The target is a bacterial protein containing a DUF2249 domain. The site is mostly helical: one stretch carries a histidine and aromatic side chains, and another, rich in glutamine and glutamate, runs into a loop.

Target sequence: MNQQTFRANIDVRSIRPQERHPLIFRTFYELEPGEALLLTNDHDPKPLYYQFQQEQGENFNWQYLEEGPEIWQVQISKLG

The binder is an antibody Fv, starting from: VH: QVQLVQSGGGVVQPGRSLKLSCLASGYDFAYYAMNWVKQRPGRGLEWIGRIIVGNGNTHYNQDFKDRFTISRDKSKNTLYLQMNSLRPEDTAVYYCARIYLLALADWGQGTLVTVSS VL: DIQMTQSPSTLSASVGDRVTITCKASENILFLLSWYQQKPGKAPKLLIYGASNLQTGVPSRFSGSGSGTDFTLTISSLQPDDFATYYCGQLRELPYTFGQGTKVEVK

Predicted complex (target, then binder):
Amino acid sequence: MNQQTFRANIDVRSIRPQERHPLIFRTFYELEPGEALLLTNDHDPKPLYYQFQQEQGENFNWQYLEEGPEIWQVQISKLG
Amino acid sequence: QVQLVQSGGGVVQPGRSLKLSCLASGYDFAYYAMNWVKQRPGRGLEWIGRIIVGNGNTHYNQDFKDRFTISRDKSKNTLYLQMNSLRPEDTAVYYCARIYLLALADWGQGTLVTVSS
Amino acid sequence: DIQMTQSPSTLSASVGDRVTITCKASENILFLLSWYQQKPGKAPKLLIYGASNLQTGVPSRFSGSGSGTDFTLTISSLQPDDFATYYCGQLRELPYTFGQGTKVEVK
Repeated sequence: MNQQTFRANIDVRSIRPQERHPLIFRTFYELEPGEALLLTNDHDPKPLYYQFQQEQGENFNWQYLEEGPEIWQVQISKLG
Repeated sequence: QVQLVQSGGGVVQPGRSLKLSCLASGYDFAYYAMNWVKQRPGRGLEWIGRIIVGNGNTHYNQDFKDRFTISRDKSKNTLYLQMNSLRPEDTAVYYCARIYLLALADWGQGTLVTVSS
Repeated sequence: DIQMTQSPSTLSASVGDRVTITCKASENILFLLSWYQQKPGKAPKLLIYGASNLQTGVPSRFSGSGSGTDFTLTISSLQPDDFATYYCGQLRELPYTFGQGTKVEVK
């Protein structure tokens, strides 16, 4: 019925590059299983997908909600 | 800044067990994965496995999964490698390492394990 | 498992030389390749991540290129500090794997 409410919205366009990775992974750590964060970017954040695979294994789900060309949005959900 | 300080190595007889430690500081230990890497004398690097520090899930290179166990203690910022049924071919330097920004960016100083009669 | 093959295994060079080391992956690893330097008795040190990005504090004479299966590490003008063994490593999929190493030694 209703879409899951996001526990956090991270717009990386407004975040200094060196602060992005720590903020995103702290936010993910603080999620409860079943919760998600929304990530917004001005390009495909595919490098971050591989960072999640390397740092979180299978414990996340990655779903594009908007695929550009100007706005990209990804739902990143914590599974366990 | 980021520091990975290793301990727990030594000389042991075949068939015995040994537990290596890696103390992490300078970053939020629980947010990331930690890895163990083996290097035999005069040989290249071999990935042993990793632990997702936050939830404790592990993944192993199949060559090690039966005898080696990776664990951690979040409250002590410490990563462990339990090595059982040690063999002479386990003689190596063992590194703990952190992945950051798509690479093994931070490495411990290495711990020598010698398995010899 | 993805095999990583480095060439050459050993390279003799002089200070000032341009040094090129190649790394081939048995499968497409996209840009998920990194280069490491290791000196005797020391831990590996990250040089290049994501195929071409220079790690902080690494001299600009080091550079990386390539994608897919074919990658190159270049040292534009070899310095005395650069005599070491170099490894490539892939982080595309488990198990993570490394090349066998390239030893750069004094000619």

Numbering runs sequentially along each chain. Binder residues are marked VH or VL, and unmarked residues belong to the target. Each mutant is built on and compared with the template, the best design so far. All structures and effects here are computed from models of the interface, not measured.

## VH 31 and 33

Q: What is the expected effect on binding of Y to G at VH position 31 together with A to R at VH position 33?

A: It is expected to diminish binding greatly. In CDR-H1, VH Y31 lies against R26 and Y29 and makes a backbone hydrogen bond to Q56, while VH A33 touches E55. The mutant cannot be placed reliably on the target. Losing the ring or crowding in an arginine could each be responsible.

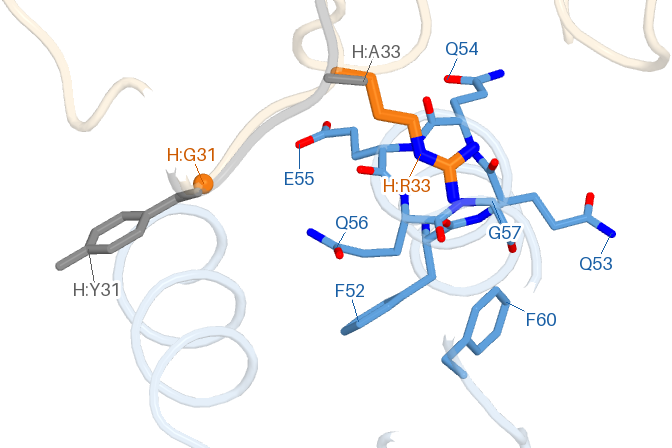
VH Y31G and A33R overlaid on the template's pose near target Q54, E55 and Q56, with old side chains gray, new ones orange and target residues blue. These views use one predicted model apiece and draw its polar contacts as dashes; the description keeps to bonds found in a majority of the models.

## VH 32

Q: Does the binder bind better with Y to F at VH position 32?

A: No, it is predicted to bind worse. Phenylalanine rests against H21 and F25 just as tyrosine does, so the contacts do not explain the drop. The missing hydroxyl may matter beside these partly polar surroundings.

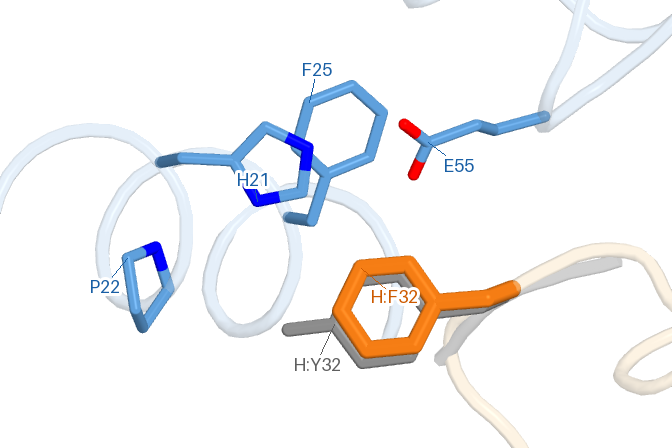
VH Y32F with target H21, P22, F25 and E55.

## VL 91

Q: Say we engineer L to M at VL position 91. Gain, loss, or no real change?

A: No real change is predicted. This CDR-L3 residue stops packing against Q54 but keeps its backbone hydrogen bond to it, suggesting that the leucine side chain adds little.

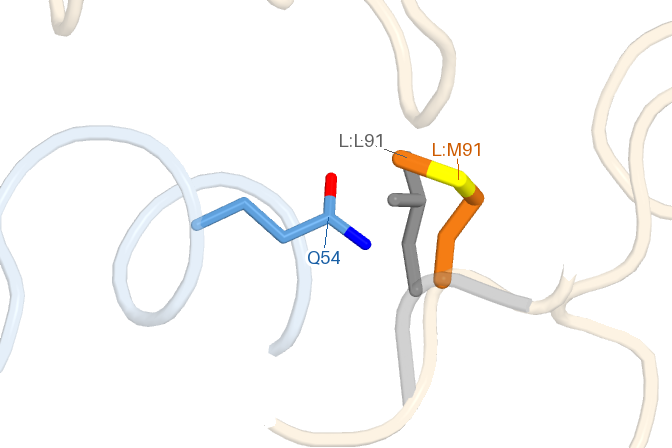
VL L91M beside target Q54.

## VH 32 again

Q: Would Y to K at VH position 32 be a step backward?

A: Yes, predicted binding worsens. Lysine still reaches H21 but loses F25. A flexible, charged chain is probably a poor substitute for a ring against phenylalanine, though VH F32 shows that a ring alone is not enough.

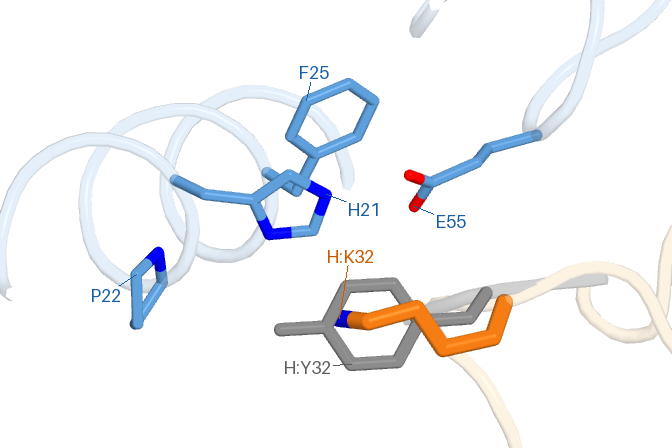
VH Y32K with target H21, P22, F25 and E55.

## VL 32

Q: With L to F at VL position 32, does the mutant bind less or more avidly than the template?

A: Far less avidly, by prediction. VL L32 sits against Y50 alongside its CDR-L1 neighbours, and with phenylalanine no dependable binding pose emerges. The larger, rigid ring may not fit the space that leucine fills.

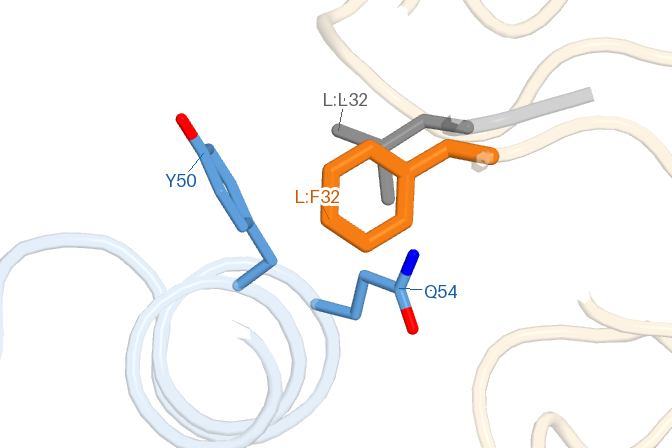
VL L32F near target Y50 and Q54.

## VH 55

Q: What should we expect from N to I at VH position 55?

A: It is expected to enhance binding. The CDR-H2 asparagine only grazes N59 and G80, whereas isoleucine settles against N59. Its branched hydrocarbon probably covers this edge of the site better, even though the partner is polar. Elsewhere, VH L101 loses touch with H21. This mutant becomes the template.

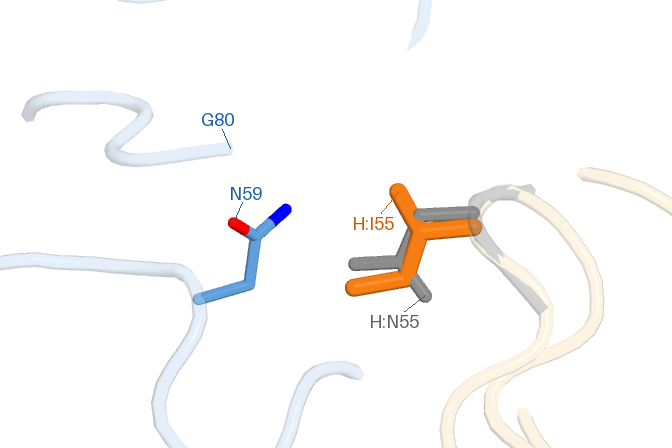
VH N55I with target N59 and G80.

## VL 31 and 92

Q: Is binding better with F to G at VL position 31 and R to K at VL position 92?

A: No, it is predicted to be much worse. VL F31 covers P47 and Y50, both good partners for an aromatic ring, and glycine holds neither. VL R92 merely brushes Y50 and Q53, and lysine brushes only Q53. VH L101 regains H21, while VL L91 slips off Q54. The lost ring is the likelier cause, but it is not tested alone.

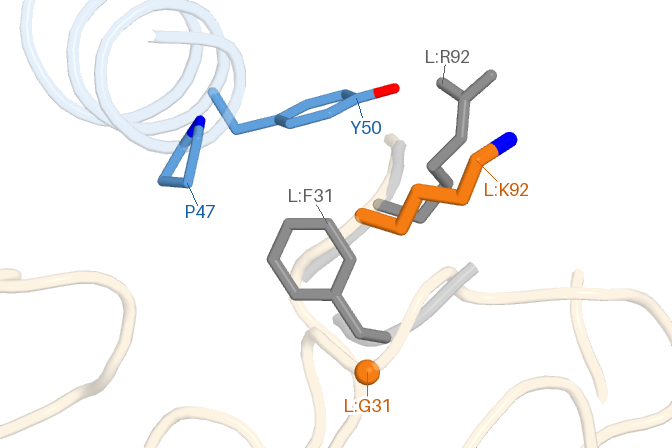
VL F31G and R92K with target P47 and Y50.

## VH 103 and VL 92

Q: Say we combine A to G at VH position 103 with R to K at VL position 92. Gain, loss, or no real change?

A: A predicted gain. Neither alanine nor glycine at VH 103 holds a lasting contact with the target, and VL K92 just skims Q53. Again VH L101 recovers H21 and VL L91 stops packing on Q54. Glycine might let CDR-H3 settle differently, but the contacts give no clear explanation, and neither replacement can claim the credit. Both enter the template. That lysine is tolerated here strengthens the case against VL G31.

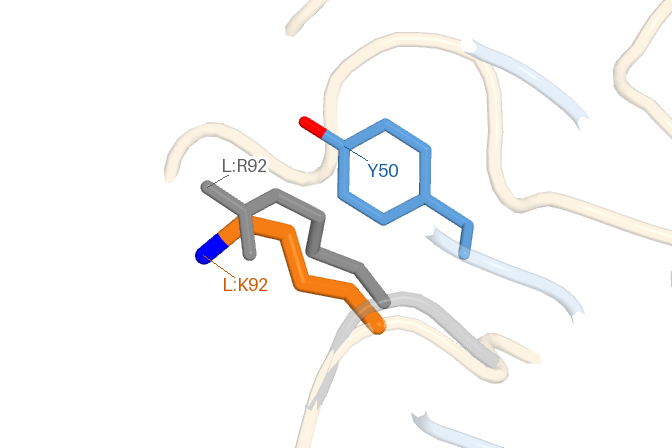
VL R92K near target Y50.

## VH 100 and VL 30

Q: Would Y to D at VH position 100, with L to G at VL position 30, be a step backward?

A: Yes, modelled binding worsens. VH Y100 leans on H21 and VL L30 on Y50, and neither new residue keeps a stable contact. VH L101 also leaves H21. Stripping cover from both target rings probably costs binding, in shares we cannot separate.

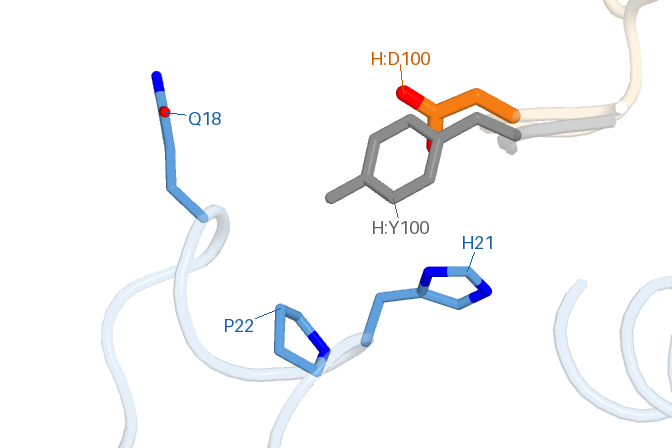
VH Y100D near target Q18, H21 and P22.

## VH 52 and 101

Q: Do I to T at VH position 52 and L to V at VH position 101 make binding less or more avid?

A: Less avid, the prediction says. VH T52 still meets Q56, and VH V101 keeps H21 while adding a backbone hydrogen bond to E55. VL L91 regains its packing on Q54, and the VH A33 hydrogen bond to E55 becomes backbone-to-backbone. However, VH R50 loses its bond to the Q54 backbone. That loss, or looser packing by the smaller side chains, may outweigh the additions.

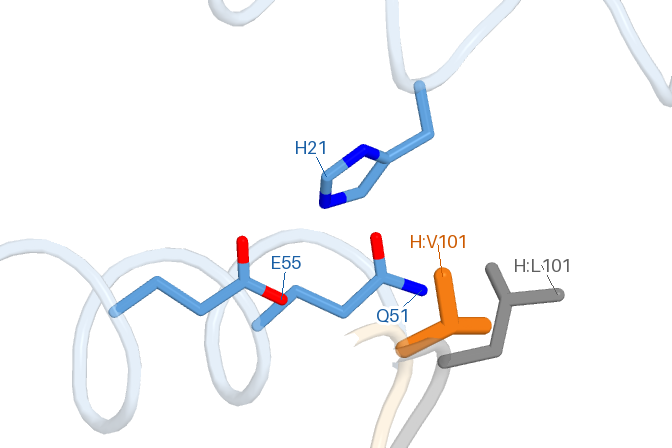
VH L101V with target H21, Q51 and E55.

## VH 52

Q: What is the expected effect of I to H at VH position 52?

A: It is expected to diminish binding sharply. Histidine keeps the contact with Q56 and adds a hydrogen bond to it, and VL L91 returns to Q54. But VH Y32 loses F25, and VH A33 loses its backbone hydrogen bond to E55. The ring seems to disturb the seating of CDR-H1, at a cost the new bond cannot repay.

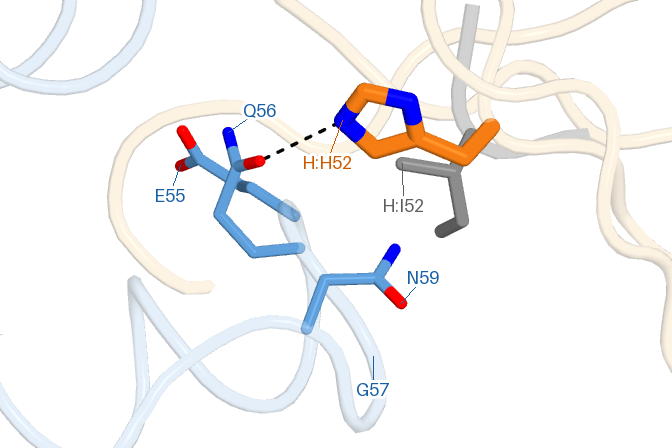
VH I52H with target E55, Q56, G57 and N59.

## VH 50

Q: Does the binder do better with R to S at VH position 50?

A: No, predicted binding is worse. VH R50 hydrogen-bonds to the backbone of Q53 and Q54, near the end of a helix, where exposed carbonyls suit a positive donor. Serine makes no steady contact, presumably because it is too short.

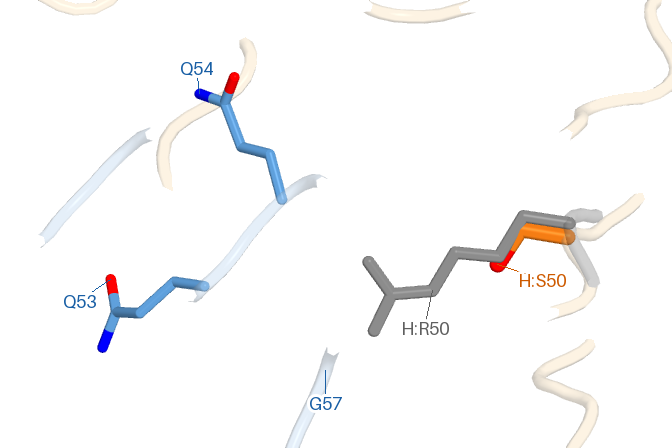
VH R50S with target Q53, Q54 and G57.

## VH 52 and 99

Q: Say we engineer I to Y at VH position 52 and I to L at VH position 99. Gain, loss, or no real change?

A: A large predicted loss. The isoleucines lie against Q56 and Q54 respectively, and the mutant finds no trustworthy pose. Given the histidine result, a ring at VH 52 is suspect, though the changed branching at VH 99 may contribute.

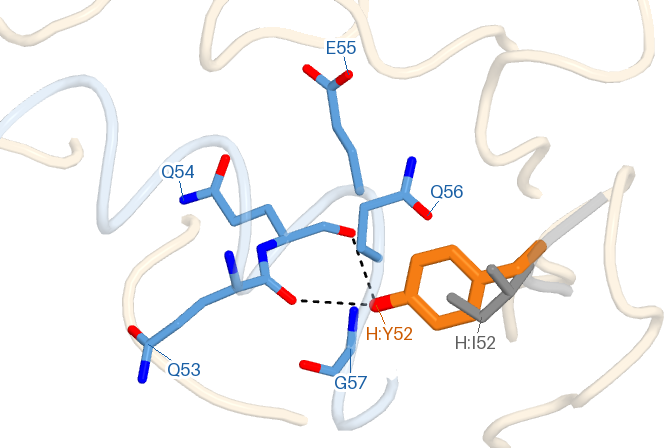
VH I52Y near target Q54, E55, Q56 and G57.

## VH 32 and VL 91

Q: Would Y to F at VH position 32, with L to I at VL position 91, be a step backward?

A: Yes, predicted binding worsens greatly. In this template VH Y32 touches H21, F25 and E55. Phenylalanine loses F25, and VH A33 loses its backbone hydrogen bond to E55. VL I91 keeps its backbone bond to Q54 and adds packing there. VH F32 is already unfavourable alone, and isoleucine may add to the damage, but the template has changed since that test.

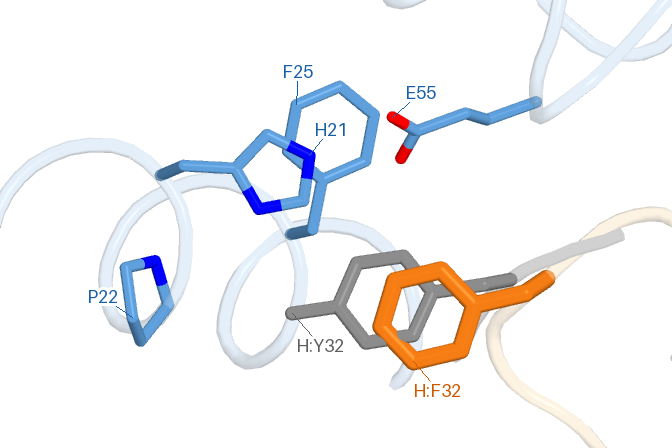
VH Y32F shown with target H21, P22, F25 and E55.

## VH 101 and VL 91

Q: With L to Q at VH position 101 and L to G at VL position 91, does the mutant bind less or more avidly?

A: More avidly, as modelled. VH Q101 keeps H21, reaches Q51 and forms a backbone hydrogen bond to E55, while VL G91 preserves the backbone bond to Q54. VH I52 gains G57, although VH Y32 gives up H21 and E55, and VH A33 loses its bond to E55. Glutamine plausibly suits this polar patch, but glycine may also help by making room. Both replacements are kept.

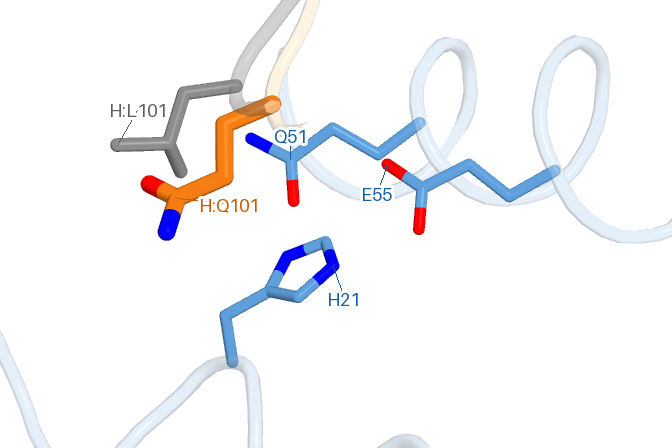
VH L101Q with target H21, Q51 and E55.

## What the target wants

The best design carries VH I55, Q101 and G103 with VL G91 and K92. It has a confidently modelled interface and is predicted to bind far better than the start.

Its sequence is: VH: QVQLVQSGGGVVQPGRSLKLSCLASGYDFAYYAMNWVKQRPGRGLEWIGRIIVGIGNTHYNQDFKDRFTISRDKSKNTLYLQMNSLRPEDTAVYYCARIYQLGLADWGQGTLVTVSS VL: DIQMTQSPSTLSASVGDRVTITCKASENILFLLSWYQQKPGKAPKLLIYGASNLQTGVPSRFSGSGSGTDFTLTISSLQPDDFATYYCGQGKELPYTFGQGTKVEVK

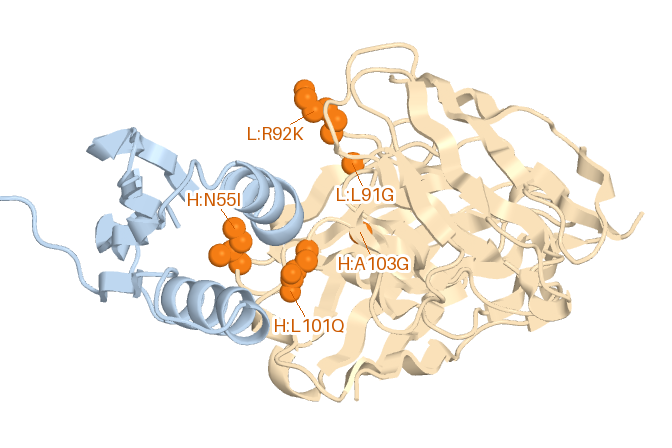
The final complex, target pale blue and binder pale orange, with side chains that differ from the start as orange spheres.

The predictions favor hydrophobic cover for P47 and Y50, supplied by VL L30, F31 and L32 with VH L102. They favor tyrosines on the other helix: VH Y31 against R26 and Y29, VH Y32 against F25, and VH Y100 against H21. Of these positions, only VH 32 and VL 32 are tested singly.

Along the polar stretch, they favor a long hydrogen-bond donor at VH 50 and branched hydrocarbons at VH 52 and 55, with VH I99 against Q54 and VH H59 bonding to E58. Glutamine at VH 101 does well alongside glycine at VL 91, where the backbone appears to supply the useful contact.

They argue against rings at VH 52 or VL 32, losing the tyrosine at VH 32, shortening VH R50, and probably against trading large contacting side chains for glycine in CDR-H1 or CDR-L1. An extra hydrogen bond offers little when neighbouring contacts are lost to make it.